A Minibinder for a Bacteroidota Panacea Domain Protein

The target was an antitoxin SocA-like Panacea domain-containing protein from Bacteroidota, possibly represented here by a single domain. Its site extended across several helices and loops and mixed aromatic, aliphatic and charged side chains.

Target sequence: MSYNVIQVANWLIEKANNTENGDFITNLKLQKLLYYLQGYYLAVFEKPLFDDEIEAWQYGPVVPNAYYEFNAFGKNALQPTSEGIAQFTNDEEELLNEVFEVYNDFSAVGLMHRTHNEPTWKNIPTAKGSIITKERMTKFFKTRVNWDE

Starting binder, 72 residues: RNTELIADNENVREVRIGLLVPGADGPRWFTIKVPRNRDDNEELEEALQELFASGDAPDSELFREILRKFSQ

Predicted structure:
């Protein structure tokens, strides 16, 4: 079963707000973190974390429903909505915690630049409705997951 | 369900993770390695955060001008 993307976003926001290094999460950074969570989840569990499509905007990957849900915060730190927080299994949470730990250390613009340099971005026009497919994401992120032999 | 931190420094984070994944008879282990390059361009960050919040088009000349102005 895939998760509600707003509940996944709320999970990220809660984690960021409780992180001791003090960095808050903005809507721009949220979109990048959602992209990385989806990518690694696709590679490891071979199914989507959320069904929502990810679009290629000039700012990097964006999940439009999440963008519009949180746009009222402007450029300010996000707070969770009343939709609730996703409840992952232990194995799912273990993966997603590590993805968060790795990528939350970058700024929103830092993550934007990283995505611009990744194969998932190549040759996709930046326009409303231009989709970074789950298939393309799976292909790339499987190269980032190095299974023991 | 085990996590082993291999490297965590200013240049890289590398983690080995053991998870129960579909189709496996027990935990499968894998490694994630990600370079850590921090972006410290605060002026660019502020400008793009504000532009993103404004609801600007997914591809605009203003974005490109800001990127040119504050990028090295």
């Amino acid at each position: 079963m895939s998760y509600n993307v707003i509940q996944v976003a709320n999970w990220l926001i809660e984690k960021a707000n409780n992180t001791e290094n003090g960095d808050f999460i903005t809507n721009l950074k949220l979109q990048k973190l959602l992209y990385y969570l989806q990518g690694y989840y696709l590679a490891v569990f071979e199914k989507p974390l959320f069904d929502d499509e990810i679009e290629a905007w000039q700012y990097g990957p964006v999940v439009p429903n999440a963008y519009y849900e949180f746009n009222a915060f402007g450029k300010n730190a996000l707070q969770p909505t009343s939709e609730g927080i996703a409840q992952f299994t232990n194995d799912e949470e273990e993966l997603l915690n590590e993805v968060f730990e790795v990528y939350n250390d970058f700024s929103a613009v830092g993550l934007m630049h990283r995505t611009h340099n990744e194969p998932t971005w190549k040759n996709i026009p930046t326009a409303k409705g231009s989709i970074i497919t789950k298939e393309r994401m799976t292909k790339f992120f499987k190269t980032r997951v190095n299974w023991d032999e | 369900r085990n996590t082993e931190l291999i490297a965590d420094n200013e240049n890289v984070r590398e983690v080995r993770i053991g998870l129960l994944v579909p189709g496996a008879d027990g935990p499968r282990w894998f490694t994630i390695k990600v370079p850590r390059n921090r972006d410290d361009n605060e002026e660019l960050e502020e400008a793009l955060q504000e532009l993103f919040a404004s609801g600007d088009a997914p591809d605009s000349e203003l974005f490109r001008e800001i990127l040119r102005k504050f990028s090295q």

The binder set its strands against the target helix bearing E94 and E98 and against the tail from R144 to D148, while its helices faced target L28, Y59 and V109. At each step a script made substitutions in the incumbent, the best design so far. All structures and binding effects described here were predicted by computation, not measured. Substitutions always refer to the binder.

Step 1. I17L changed a second-strand residue that lay against target E98. Predicted binding was better than that of the starting design, and the variant became the incumbent. Leucine kept the contact, and nearby binder L19 now reached target L95, suggesting that the different branching improved local packing.

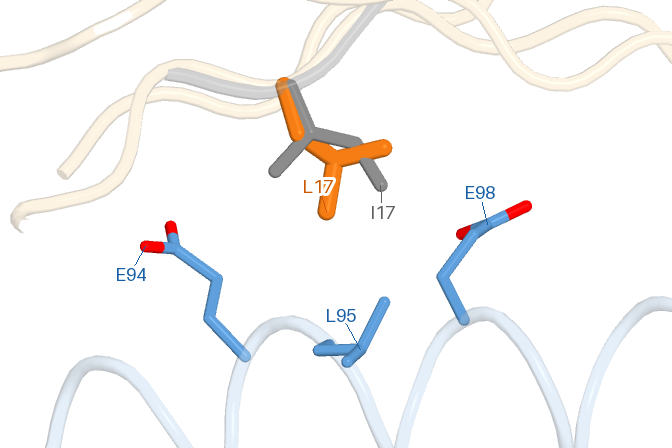
I17L, with the old side chain gray, the new one orange, and target E94, L95 and E98 blue. Dashes in these pictures mark polar contacts in a single prediction; only those that persist from model to model count as bonds in the text.

Step 2. In P35Y/F52W/F63L, the proline had made a backbone hydrogen bond to target R114. Binder F52, in the first helix, had sat among target N27, L28, Q31, W57, Y59, V62 and Y67, and F63, in the second, against target Q58, Y59 and M112. In silico, the combination lowered affinity. Y35 kept the bond, but W52 made no lasting contact and L63 met only target Y59. Tryptophan may have been too large for the pocket, although it was not tested alone.

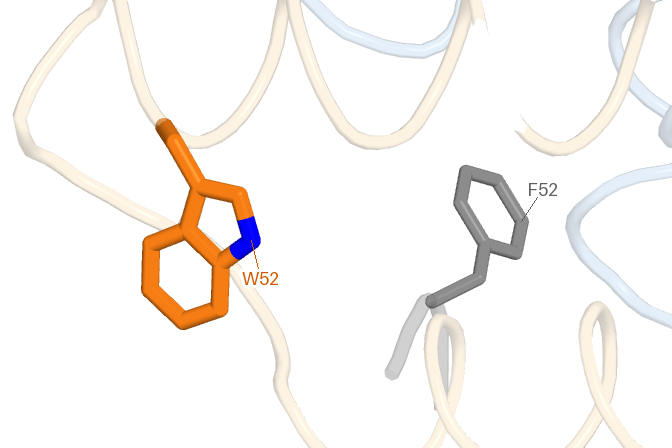
F52W, with the old binder superimposed on the new pose.

Step 3. V15R/F52I/D59T replaced a strand valine touching target E98, the pocket phenylalanine, and a loop aspartate whose backbone bonded to target Q58. Relative to the incumbent, it greatly weakened the modelled association. R15 gained a salt bridge to target E98, but T59 lost steady contact and I52 reached only target L28, Y59 and Y67. An underfilled pocket plausibly outweighed the new ion pair.

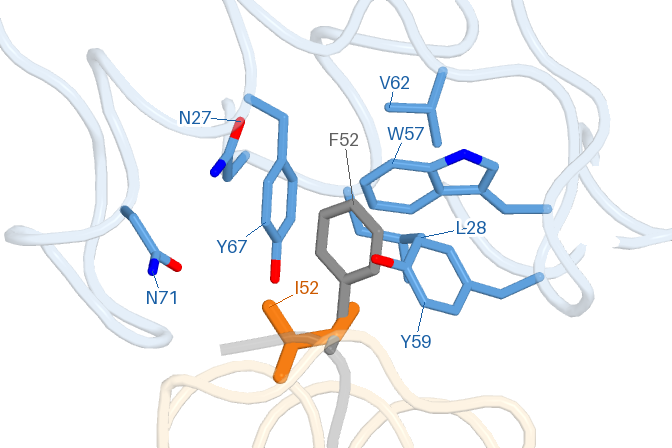
F52I among target N27, L28, W57, Y59, V62, Y67 and N71.

Step 4. I32V/D40S shortened a third-strand residue resting on target Y40 and a loop residue hydrogen-bonded to target S107. The pair was predicted to weaken binding greatly. Valine still met target Y40, but serine lost the bond, and binder F30 and P58 shed some packing. Either shortening could have loosened the fit.

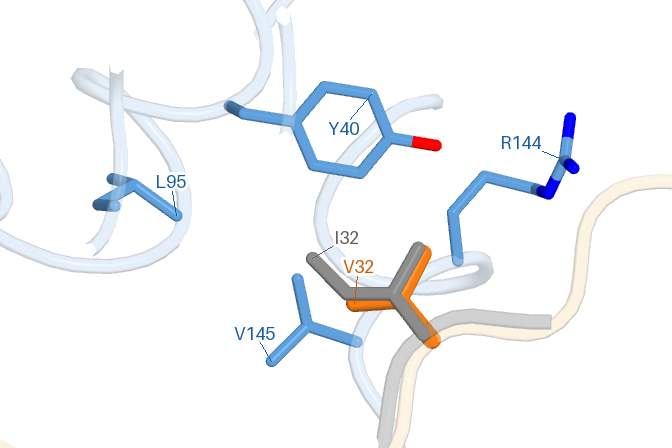
I32V beside target Y40, L95, R144 and V145.

Step 5. F52T changed only the residue in the pocket lined by target W57, Y59 and Y67. The variant performed far worse than the incumbent in the prediction. Threonine preserved a backbone hydrogen bond to target Y67 but packed against Y59 alone. The value of this position therefore appeared to lie in the phenyl ring, which a small polar group could not replace.

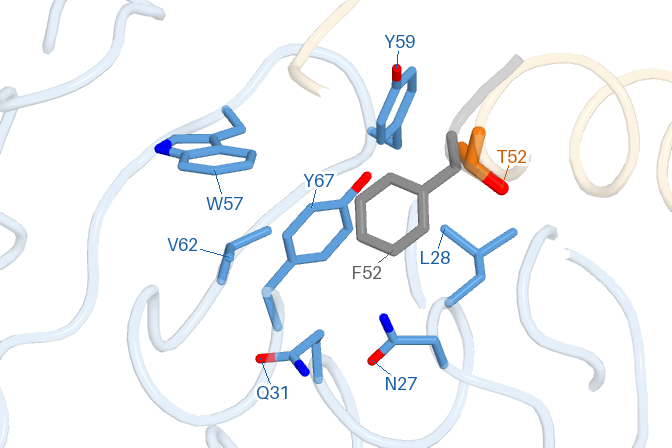
F52T among target N27, L28, Q31, W57, Y59, V62 and Y67.

Step 6. F30L/V34D altered the third strand, where phenylalanine had touched target V44, L95, V145 and W147, and valine target V102 and Y103. Computed binding came out weaker than for the incumbent. L30 lost target L95, while D34 bonded to target Y103 and formed salt bridges with R114 and R144. These gains may not have repaid the loss of the ring or the cost of stripping water from a carboxylate.

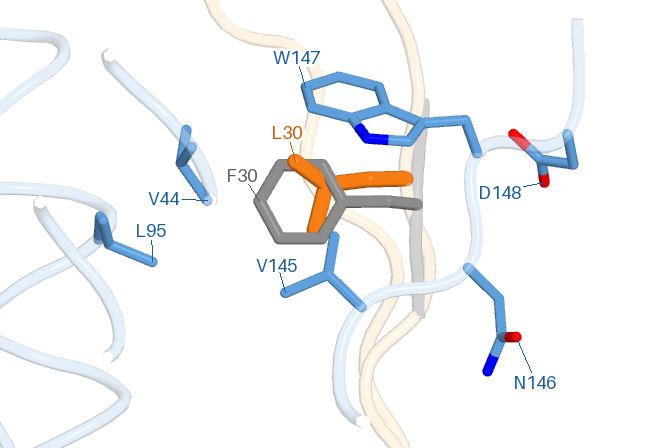
F30L with target V44, L95 and V145 through D148.

Step 7. D39Y/Q49E changed a loop residue that grazed target H113 and a first-helix residue that bonded to target T26 and touched L28. Predicted binding was better than that of the incumbent, and both substitutions were kept. E49 retained the glutamine's contacts, while Y39 lay against target V109 and H113, and its loop gained hydrogen bonds to target D105 and R114. Added aromatic packing was a likely contributor, though its effect was not isolated.

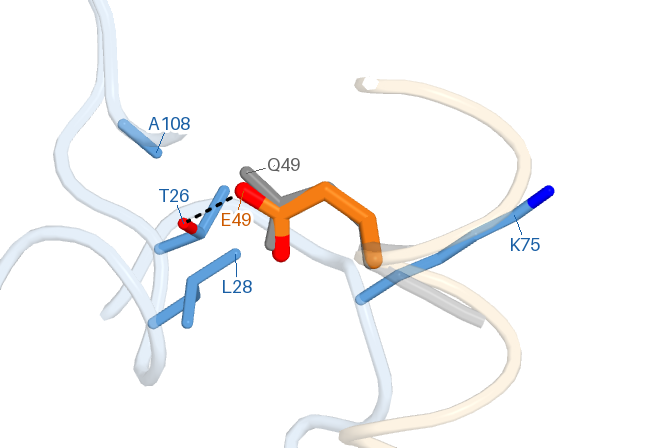
Q49E with target T26, L28, K75 and A108.

Step 8. R1S/V15T/A24S replaced two loop residues lacking stable contacts and the valine beside target E98. In silico, the set raised affinity, and it was carried forward. T15 added a hydrogen bond to target E98, S1 brushed target E94, and S24 remained free. Threonine offered a hydroxyl within a valine-like shape, which may have helped, but the three effects were not separated.

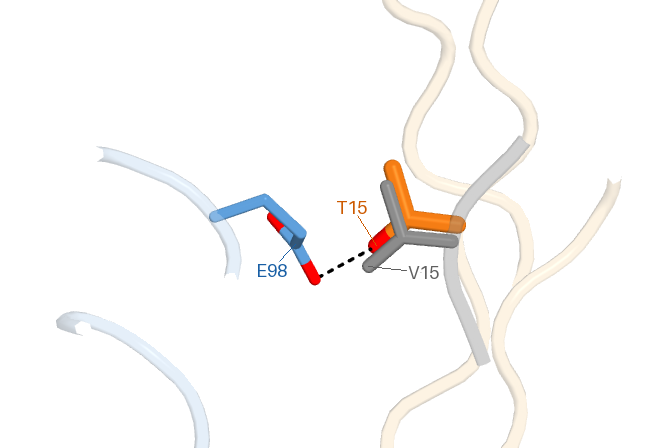
V15T beside target E98.

Step 9. K33A/E45D changed a strand lysine whose backbone bonded to target R144 and a helix glutamate that bonded to target S107 and touched V109. Relative to the incumbent, the pair weakened the predicted association. A33 scarcely met target R144, and D45 bonded to the backbone of target V109 instead of S107. The shorter acid perhaps lacked reach, and the strand may also have loosened.

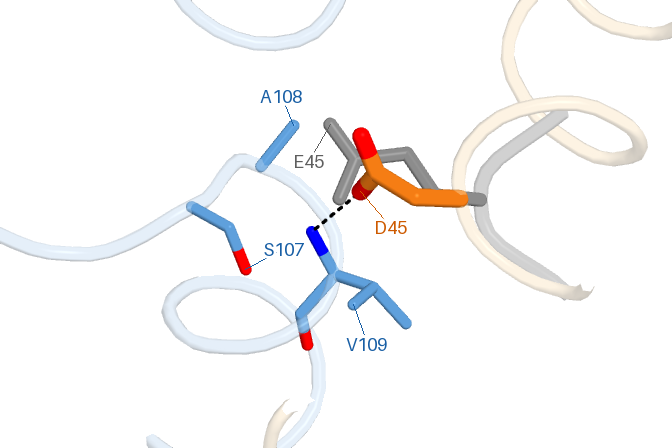
E45D with target S107, A108 and V109.

Step 10. N37E/R38K altered a loop in which asparagine bonded to target R114, while arginine paired with target D105 and touched F106. It was predicted to leave binding about unchanged, and the incumbent stayed. E37 made only glancing contacts, but K38 kept the salt bridge and packing. The hydrogen bonds lost from this loop were apparently dispensable or offset.

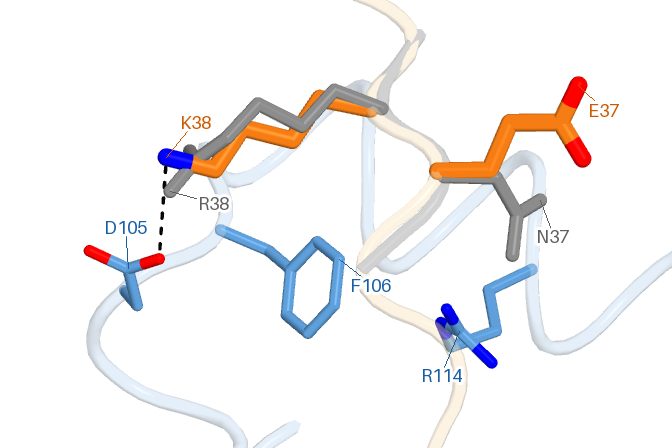
N37E and R38K with target D105, F106 and R114.

Step 11. F30M/D40G/F52L replaced the ring beside target W147, the aspartate bonded to target S107, and the ring in the pocket. The variant was computed to perform far worse than the incumbent. M30 kept its predecessor's partners except target L95, whereas G40 and L52 held no steady contacts. The vacated pocket was a probable cause, although the other substitutions could have contributed.

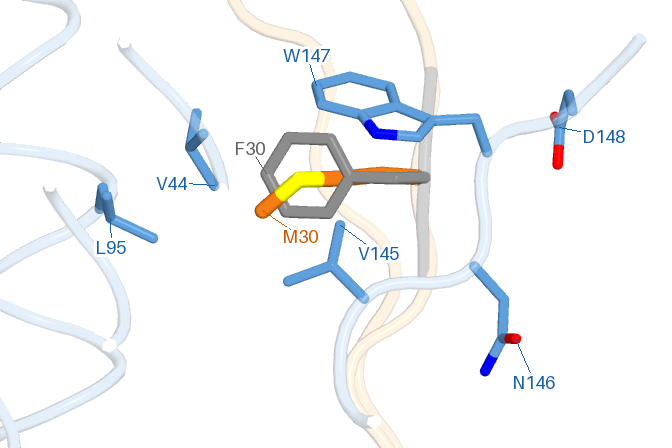
F30M with target V44, L95 and V145 through D148.

Step 12. N37D/R64E changed the asparagine bonded to target R114 and a second-helix arginine that skimmed target Q58. Predicted binding came out stronger, and this variant became the incumbent. D37 only brushed target F106 and R114, E64 had no stable partner, and binder D40 lost its bond to target S107. The contacts did not explain the gain.

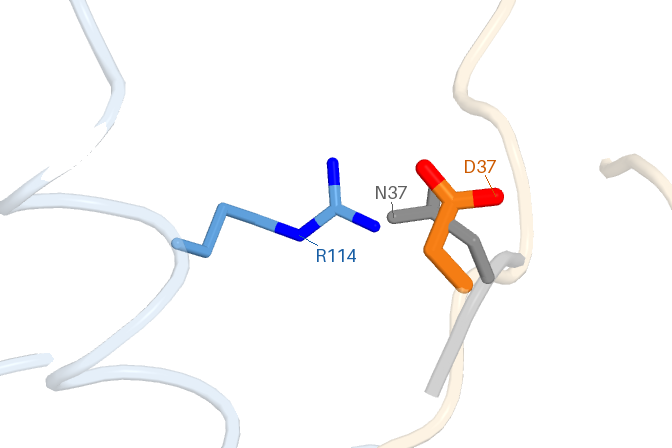
N37D beside target R114.

Step 13. V21T/F30H replaced a loop valine against target F45 and W147 and the phenylalanine against target V44, L95, V145 and W147. Modelled binding was far worse than that of the incumbent. T21 hardly reached target W147, and H30 made no persistent contact. Both substitutions brought polarity to a hydrophobic patch, which probably disfavored their burial.

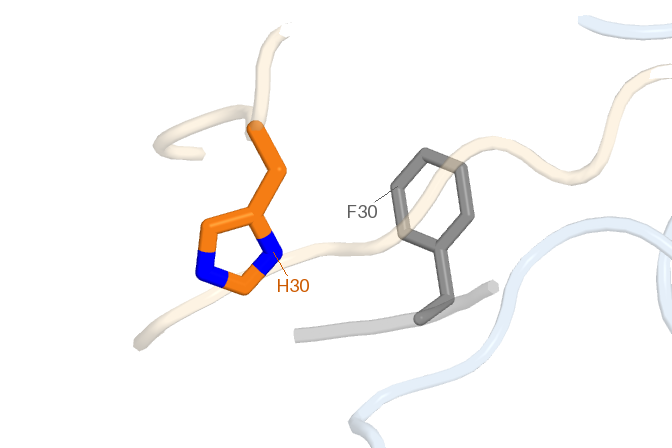
F30H, with the old binder superimposed on the new pose.

Step 14. F30K changed only the phenylalanine on that patch. In silico, it lowered affinity sharply. Lysine lay along target V44, V145 and W147 and bonded to the V44 backbone, but it lost target L95, and binder V21 parted from target F45. A flexible, charged chain seemed a poor substitute for a broad nonpolar ring.

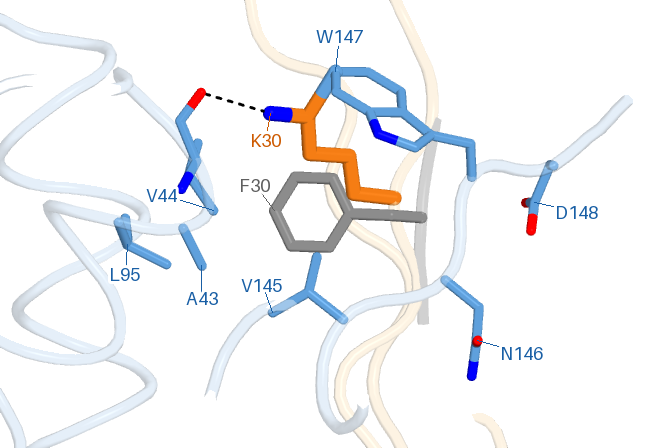
F30K with target A43, V44, L95 and V145 through D148.

Step 15. R36L replaced a loop arginine that formed a salt bridge with target D105. It did not appreciably alter the predicted association and was not kept. Leucine rested on target F106, while binder D37 and D40 gained bonds to target R114 and S107, respectively. These contacts may have compensated for the ion pair.

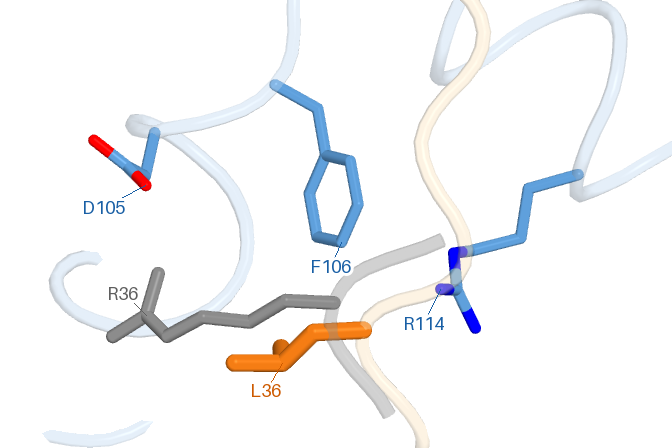
R36L with target D105, F106 and R114.

Step 16. L51Y/P58I changed a helix leucine against target Y59 and a loop proline against target W57 and K128. The pair was predicted to weaken binding. Y51 only grazed target Y59, I58 moved onto that residue, and binder S60 lost its backbone bond to target Q58. Added bulk or the loss of proline's rigidity may have displaced the loop.

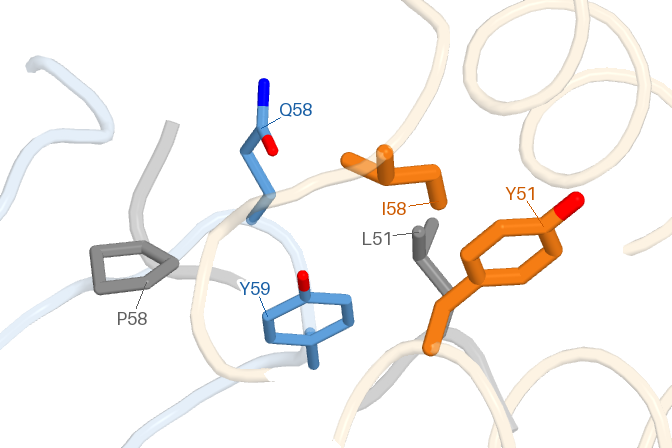
L51Y and P58I near target Q58 and Y59, with the old binder superimposed on the new pose.

Step 17. R16A/F30M/F52M replaced a strand arginine paired with target D148 and the phenylalanines on the hydrophobic patch and in the pocket. The variant performed far worse than the incumbent in the prediction. No reliable pose emerged, so new contacts could not be assigned. Removing both rings probably undermined two regions of the interface at once.

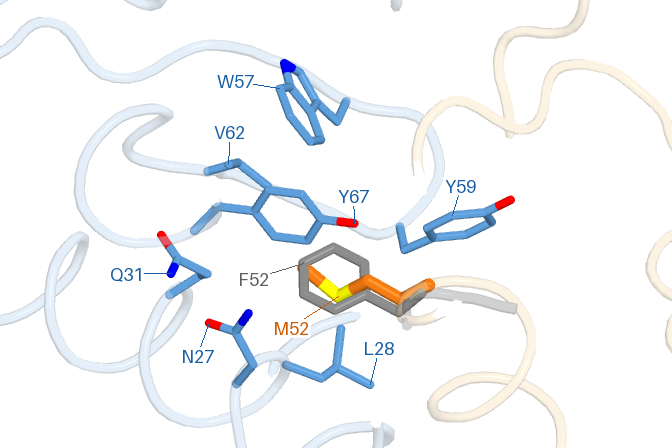
F52M with target N27, L28, Q31, W57, Y59, V62 and Y67.

The best design overall was that of step 12, carrying R1S/V15T/I17L/A24S/N37D/D39Y/Q49E/R64E. It was predicted to bind far better than the starting binder, and its interface was modelled with confidence.

Final binder: SNTELIADNENVRETRLGLLVPGSDGPRWFTIKVPRDRYDNEELEEALEELFASGDAPDSELFEEILRKFSQ

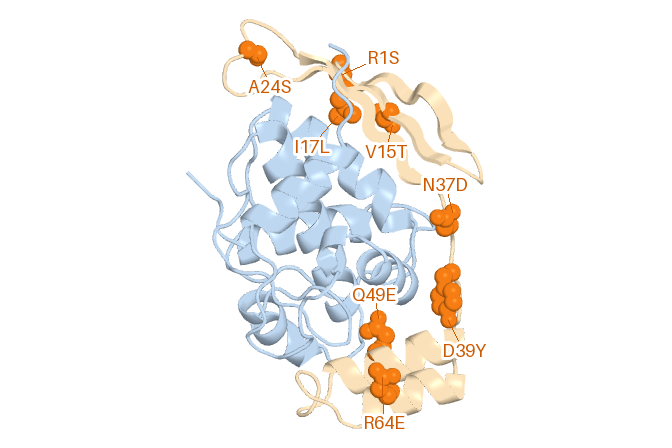
The final complex, with the target pale blue, the binder pale orange, and side chains differing from the start as orange spheres.

The predictions favored phenylalanine at two binder positions above all: 52, in the pocket lined by target W57, Y59 and Y67, and 30, against target V44, L95, V145 and W147. Every variant that replaced either fared worse, although only F52T and F30K were tested alone. On either side of F30, binder W29 and T31 paired their backbones with the target's tail.

Around these anchors, the predictions favored leucine at binder position 17. Within combined substitutions, they also favored a threonine at 15 bonding to target E98 and a tyrosine at 39 covering target V109 and H113. Binder positions 36 to 38 tolerated change. Combinations that shortened binder I32, K33, D40 or E45, made V21 or V34 polar, or replaced L51 and P58 were disfavored. So was giving up either phenyl ring, even when the variant gained a hydrogen bond or salt bridge.